# Editing a nanobody against an OmpA-like domain

Our target was an OmpA-like domain-containing protein from Gammaproteobacteria: MLWQIIVVFFSINLSLADKVDESSMLKTSNPKIQFLTKYIFKTELPSATRYTISTDALFKEDLSYMPQIDQTLSPIVEASKSARRVLIHAFSDAGLQDRIGVAISNEQAQRVMDYLWFKGINYNVMAAQGMGFSEERLLNNKEVLGDFFNRRIEIDIN

Our starting nanobody, numbered sequentially like the target, was: QVQLQESGGGLVQAGGSLRLSCAASGRTSSLYVMGWFRQAPGKEREFVAAVFLSTGSTYYADSVKGRFTISRDNAKNTVFLQMNSLKPEDTAVYYCAGINRSYGGVNESNMAYWGKGTQVTVSS

The predicted pose of the binder on its target:
Amino acid sequence: MLWQIIVVFFSINLSLADKVDESSMLKTSNPKIQFLTKYIFKTELPSATRYTISTDALFKEDLSYMPQIDQTLSPIVEASKSARRVLIHAFSDAGLQDRIGVAISNEQAQRVMDYLWFKGINYNVMAAQGMGFSEERLLNNKEVLGDFFNRRIEIDIN
Amino acid sequence: QVQLQESGGGLVQAGGSLRLSCAASGRTSSLYVMGWFRQAPGKEREFVAAVFLSTGSTYYADSVKGRFTISRDNAKNTVFLQMNSLKPEDTAVYYCAGINRSYGGVNESNMAYWGKGTQVTVSS
Repeated sequence: MLWQIIVVFFSINLSLADKVDESSMLKTSNPKIQFLTKYIFKTELPSATRYTISTDALFKEDLSYMPQIDQTLSPIVEASKSARRVLIHAFSDAGLQDRIGVAISNEQAQRVMDYLWFKGINYNVMAAQGMGFSEERLLNNKEVLGDFFNRRIEIDIN
Repeated sequence: QVQLQESGGGLVQAGGSLRLSCAASGRTSSLYVMGWFRQAPGKEREFVAAVFLSTGSTYYADSVKGRFTISRDNAKNTVFLQMNSLKPEDTAVYYCAGINRSYGGVNESNMAYWGKGTQVTVSS
């Protein structure tokens, strides 16, 4: 469950991101989603708490931070202070070519990690990776959350 | 193993501008963040600005936001502090500092490398 869960959890997330079908969409709609703001929701997973944040709330077009980033990320900073592990995955917009989407999402994931580091989160408990575009659709009560959350950061804290 | 050399300090009138430079040499590949601290007479050294060498992300103390800009060259071995709209309370010795990847936060105790400092004096 400990360090092995990081590897298993990462593989489970990649598997869900690789395919979308009707049963997978229904499974995605079943997890309880708790919105903290209109830009952030929280999902309880078996061995981690996942925070999902629209990158539109974090970054300007040039990838500099939005002015309100301290307010937006304060719940994640608080949850990360006592964490054994903080995994940061970024996902790009559907319209980007694979290589460009991975590069942009890698930069976004790294910038979130830099921010958390600046706020005092130990570098050794964090890992950041860009995942490019994910075909997985995010649902809330069987409704598609829309493109706003397709480009996102997922932060798994345990 | 990393040496930091500041330059660009001096005397300037209130409302004026100065640009500080910090050149890093030695084993610079270990650096994660470079930044600036300052110490006014009789006060503790305080954080001013930082830049992440991998991404170019920047952070500023509230007292200098909007007036100071930290930047780096493309080679990432030199950082700059552009100081605009200077005030007498900006008078201090300005130190370049660097940190490798380790504990989080830009505070004095976390800094691994320090420059010797450069004096900035803002006259009214």

Every structure and outcome here came from computed models of the complex, with nothing measured.

## 1. Y59D

We began with Y59D in the binder's CDR2, and the modelled interaction got much weaker. Y59 had rested against target F118, whereas this candidate could not be placed reliably. A short, charged aspartate was probably a poor substitute for a ring beside phenylalanine.

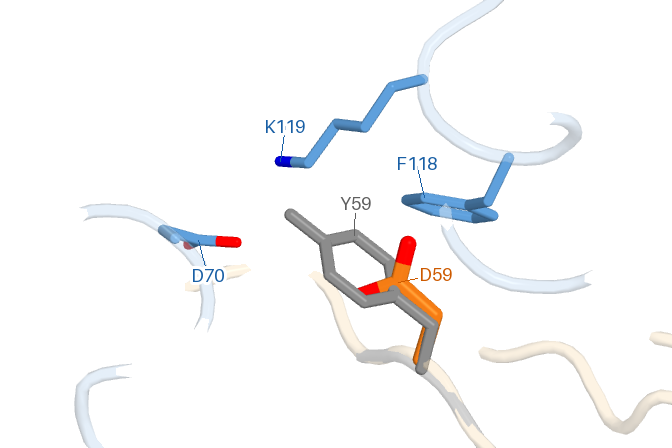
Y59D is overlaid on the earlier pose, with the old side chain gray, the new one orange, and target D70, F118 and K119 blue. Here and below, any dashes link polar atoms that lie close in one sampled model; a bond that most other predictions lack is treated as absent in the text.

## 2. I99E and S102R

Together, I99E and S102R in CDR3 strengthened the modelled interaction, giving us a new running best. Binder position 99 still lay against target W117, and binder position 102 kept its backbone hydrogen bond to target Y123. Those unchanged contacts did not explain the gain, and neither edit could be credited alone.

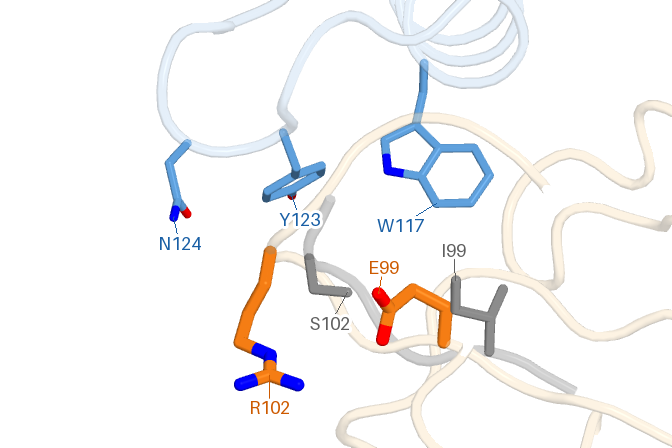
I99E and S102R appear with target W117, Y123 and N124.

## 3. R101W

With R101W, the modelled interaction became far weaker, so arginine stayed. Binder R101 had leaned on target Y123. You might have expected tryptophan to suit that aromatic neighbour, but no dependable pose emerged, perhaps because a rigid ring could not fit where a flexible chain had.

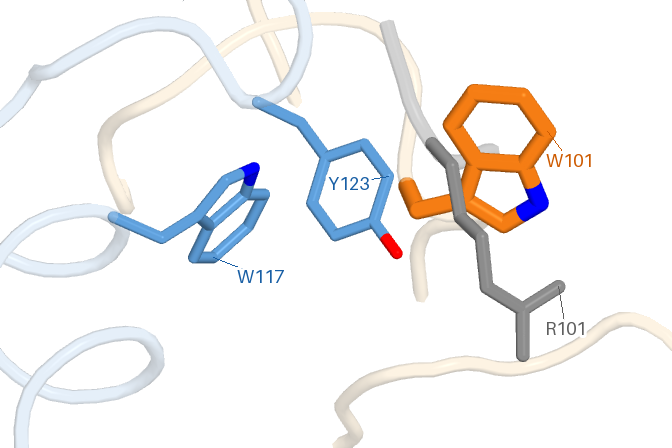
R101W is shown with target W117 and Y123.

## 4. Y59R

Back in CDR2, Y59R sharply weakened the modelled interaction and was dropped. In the running best, binder Y59 touched target Y65, Y115 and F118, hydrogen bonding to Y65 and the backbone of Y115. Arginine left the placement uncertain, suggesting that it could not replace a ring in this aromatic cluster.

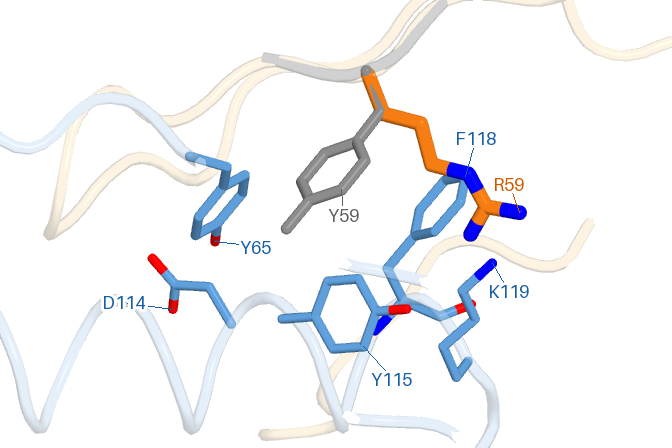
Y59R is overlaid on the earlier pose beside target Y65, Y115 and F118.

## 5. T58A

Next came T58A, which made the modelled interaction stronger and was carried forward. Binder T58 had made no consistent contact, and alanine only grazed target Y65 and F118.

The pose, however, shifted. Binder F52 reached target F118, binder S57 settled against target D114, and binder Y59 hydrogen bonded to target D70. In exchange, Y32 in CDR1 let go of target D114, W117 and Y123. The smaller side chain may have helped indirectly, by letting CDR2 sit differently.

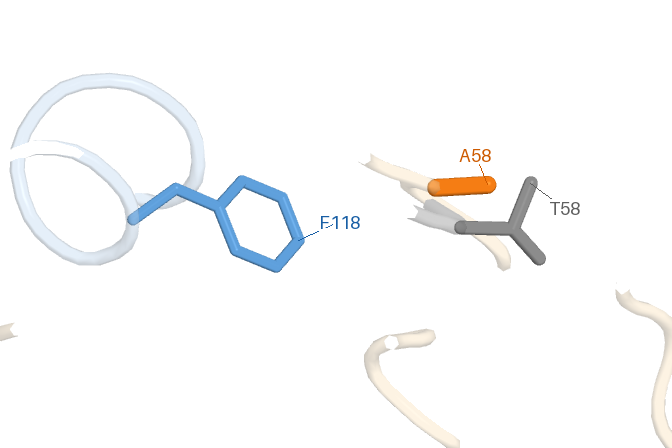
T58A appears with target F118.

## 6. Y59R

Y59R returned on this new background, and the modelled interaction again got far weaker. By now, binder Y59 hydrogen bonded to target D70 and K119 while lying against Y115, F118 and K119. Arginine could in principle have paired with D70, but the candidate had no reliable pose. Losing the ring and adding positive charge near K119 were plausible costs.

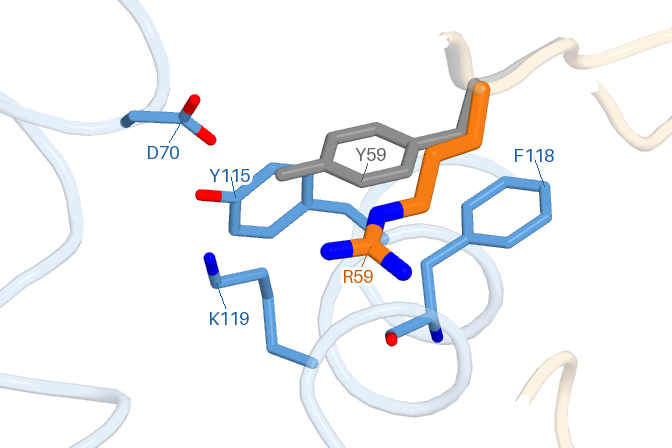
Y59R is laid onto the earlier pose with target D70, Y115, F118 and K119.

## 7. Y59I and G105F

Pairing Y59I with G105F left the modelled interaction much weaker, with no trustworthy placement. Isoleucine lacked the ring and hydroxyl that binder Y59 had been using. Phenylalanine added bulk where binder G105 had bonded, backbone to backbone, with target W117. Either edit could have been responsible.

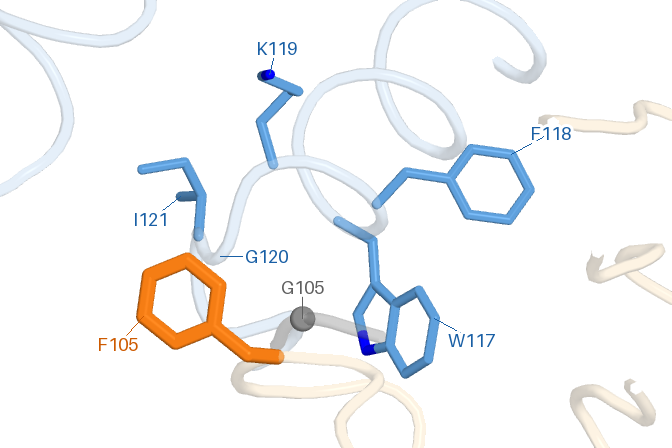
G105F is overlaid on the earlier pose near target W117, F118 and G120.

## 8. G104L and G105Y

A far weaker modelled interaction followed G104L and G105Y. These CDR3 glycines had hydrogen bonded through their backbones to target N122 and W117, respectively; afterwards, the pose was unresolved. Glycine permits tight turns and close approach, and large side chains may have prevented both.

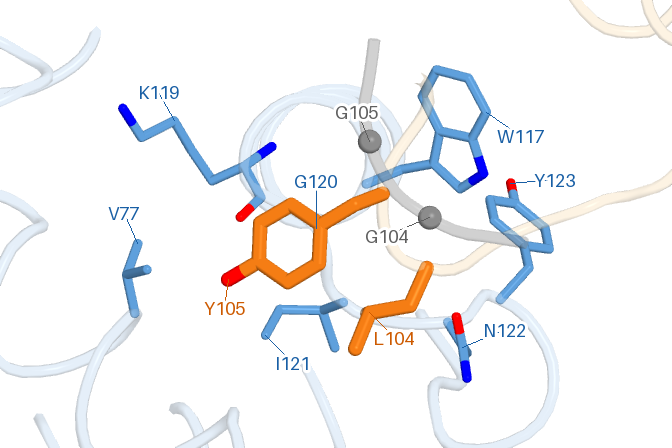
G104L and G105Y are overlaid on the earlier pose with target W117, G120, I121 and N122.

## 9. S57W

The S57W candidate weakened the modelled interaction greatly. Tryptophan touched target Y65 and D114 but gave up serine's hydrogen bond to D114. Although binder Y32 recovered its contacts, binder F52 lost target F118, and binder T55 and Y59 lost hydrogen bonds to target R111 and D70, respectively. The bulky ring apparently unsettled CDR2.

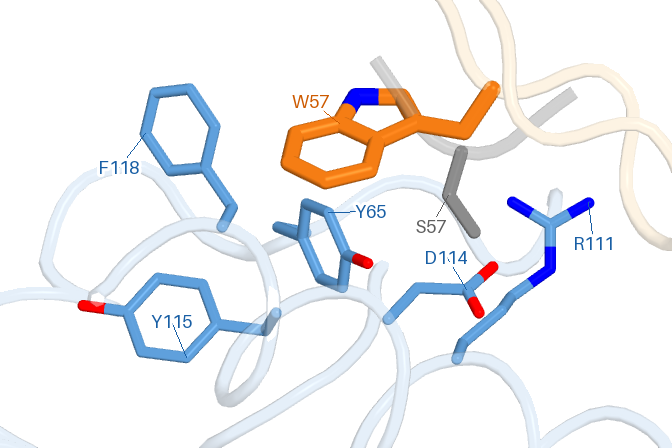
S57W is shown among target Y65, R111, D114 and F118.

## 10. G105I

On its own, G105I made the modelled interaction much weaker. Binder G105 had bonded to the backbone of target W117, and with isoleucine no convincing complex formed. This isolated position 105, where a branched side chain probably obstructed the approach between backbones.

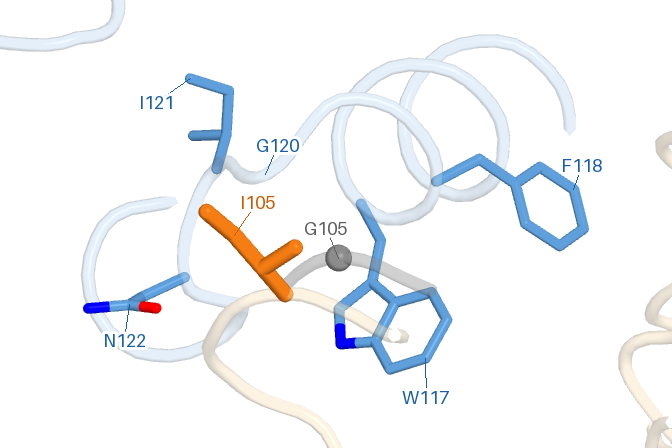
G105I is laid onto the earlier pose near target W117, F118 and G120.

## 11. F52Y and T55S

When F52Y and T55S came together, the modelled interaction weakened steeply. Binder F52 had nestled among target D114, W117, F118 and Y123, while binder T55 touched target Q110 and hydrogen bonded to R111 and D114. Merely adding a hydroxyl and removing a methyl left the pose in doubt, though this candidate could not tell us which mattered.

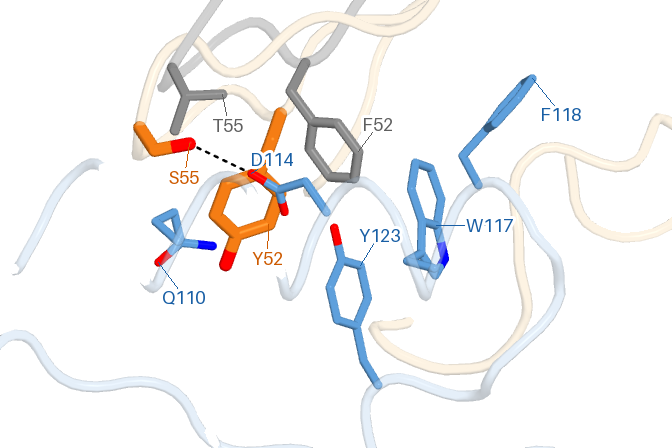
F52Y and T55S appear with target Q110, D114, W117, F118 and Y123.

## 12. G105N

After G105N, the modelled interaction was far weaker. Asparagine touched target G120, but the backbone bond to target W117 disappeared and the pose moved. Binder F52, S57 and Y59 lost their packing against target F118, D114 and K119, respectively. Even a modest polar side chain seemed too much here.

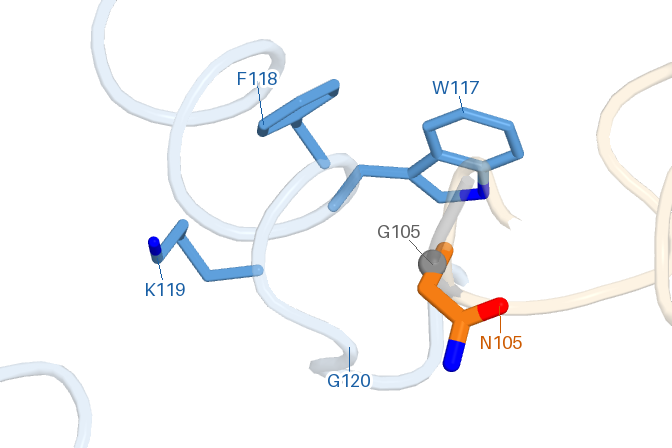
G105N is shown with target W117, F118, K119 and G120.

## 13. E99V and Y103I

E99V with Y103I produced a stronger modelled interaction and became the running best. Binder V99 still lay against target W117, and binder I103 kept the backbone hydrogen bond to it. Nearby, binder R102 gained a backbone bond to W117, regained its backbone bond to target Y123, and rested against that tyrosine. Nonpolar valine may have suited tryptophan better than glutamate did, but the edits were never separated.

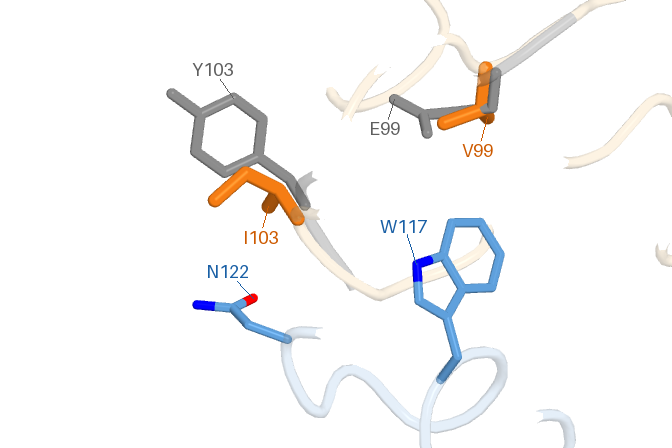
E99V and Y103I appear with target W117 and N122.

## 14. T55S

T55S alone left the modelled interaction essentially unchanged, so the running best kept threonine. Serine preserved both the backbone hydrogen bond to target R111 and the bond to target D114. That pointed to F52Y as the likelier problem in candidate 11, although the background had since changed.

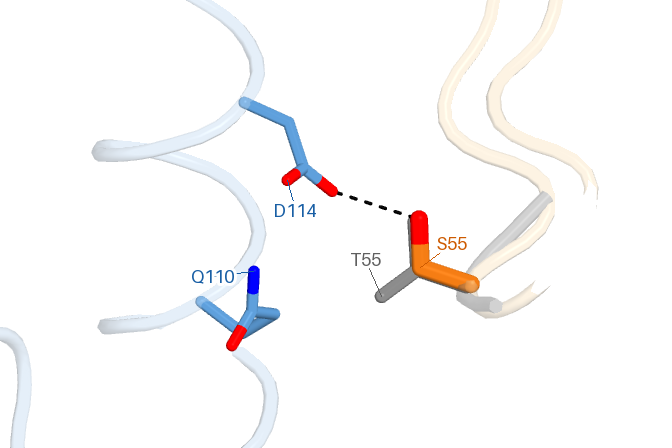
T55S is shown with target Q110 and D114.

## 15. G56N

With G56N, the modelled interaction got much weaker. Binder G56 had only brushed target R111, and asparagine found no lasting partner. Yet binder F52, S57 and Y59 lost packing against target Y123, D114 and D70, respectively. Glycine probably mattered for the shape of CDR2.

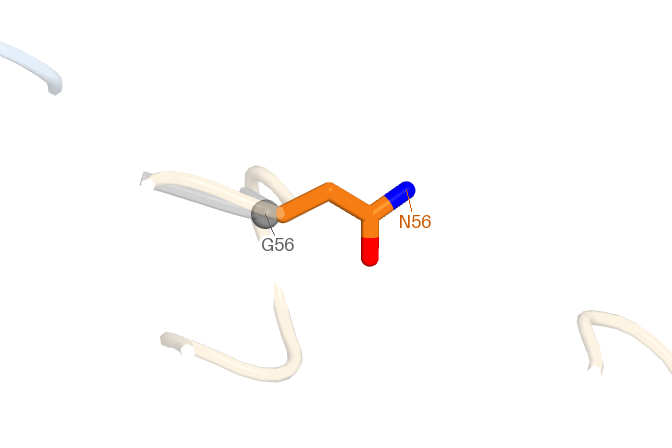
G56N is shown with no target residue near enough to draw.

## 16. V106P

V106P strengthened the modelled interaction and was kept. Where valine had touched target F118, proline reached both W117 and F118. Binder R101 gained a backbone bond to target W117 and contact with W117 and Y123, while binder R102 lost its bond to W117 and its packing against Y123. Proline's ring may have held CDR3 in a shape that suited these aromatics.

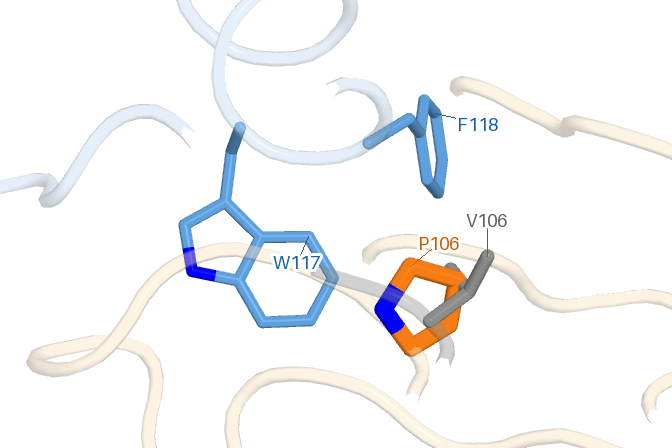
V106P appears with target W117 and F118.

## What the predictions favored

The overall best carried T58A, I99V (by way of glutamate), S102R, Y103I and V106P. Its interface was confidently predicted, and its modelled interaction was far stronger than at the start.

Its sequence was: QVQLQESGGGLVQAGGSLRLSCAASGRTSSLYVMGWFRQAPGKEREFVAAVFLSTGSAYYADSVKGRFTISRDNAKNTVFLQMNSLKPEDTAVYYCAGVNRRIGGPNESNMAYWGKGTQVTVSS

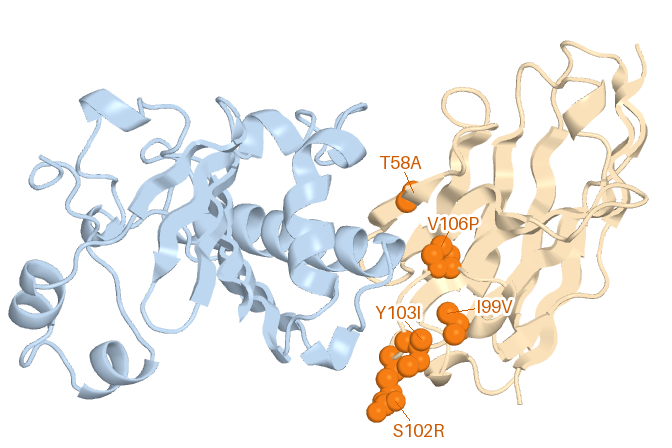
The final complex shows the target in pale blue and the binder in pale orange, with side chains changed from the start as orange spheres.

So what did this target want? The predictions favored covering its helical W117 and F118 with nonpolar side chains, here binder V33, F52, V99 and P106. Alongside, the backbone of binder residues 101 to 105 hydrogen bonded to target W117, N122 and Y123.

In CDR2, they favored small hydroxyl side chains at 55 and 57 for target D114, alanine over threonine at 58, and tyrosine at 59, which lay against target Y115 and F118 and bonded to D70 and K119. Target D70 also formed a salt bridge with binder framework K65, though the like-charged binder D62 sat close by.

The things to avoid, by these predictions, were replacing binder Y59, G56 or G105, putting tryptophan at 57 or 101, and probably adding a hydroxyl to F52.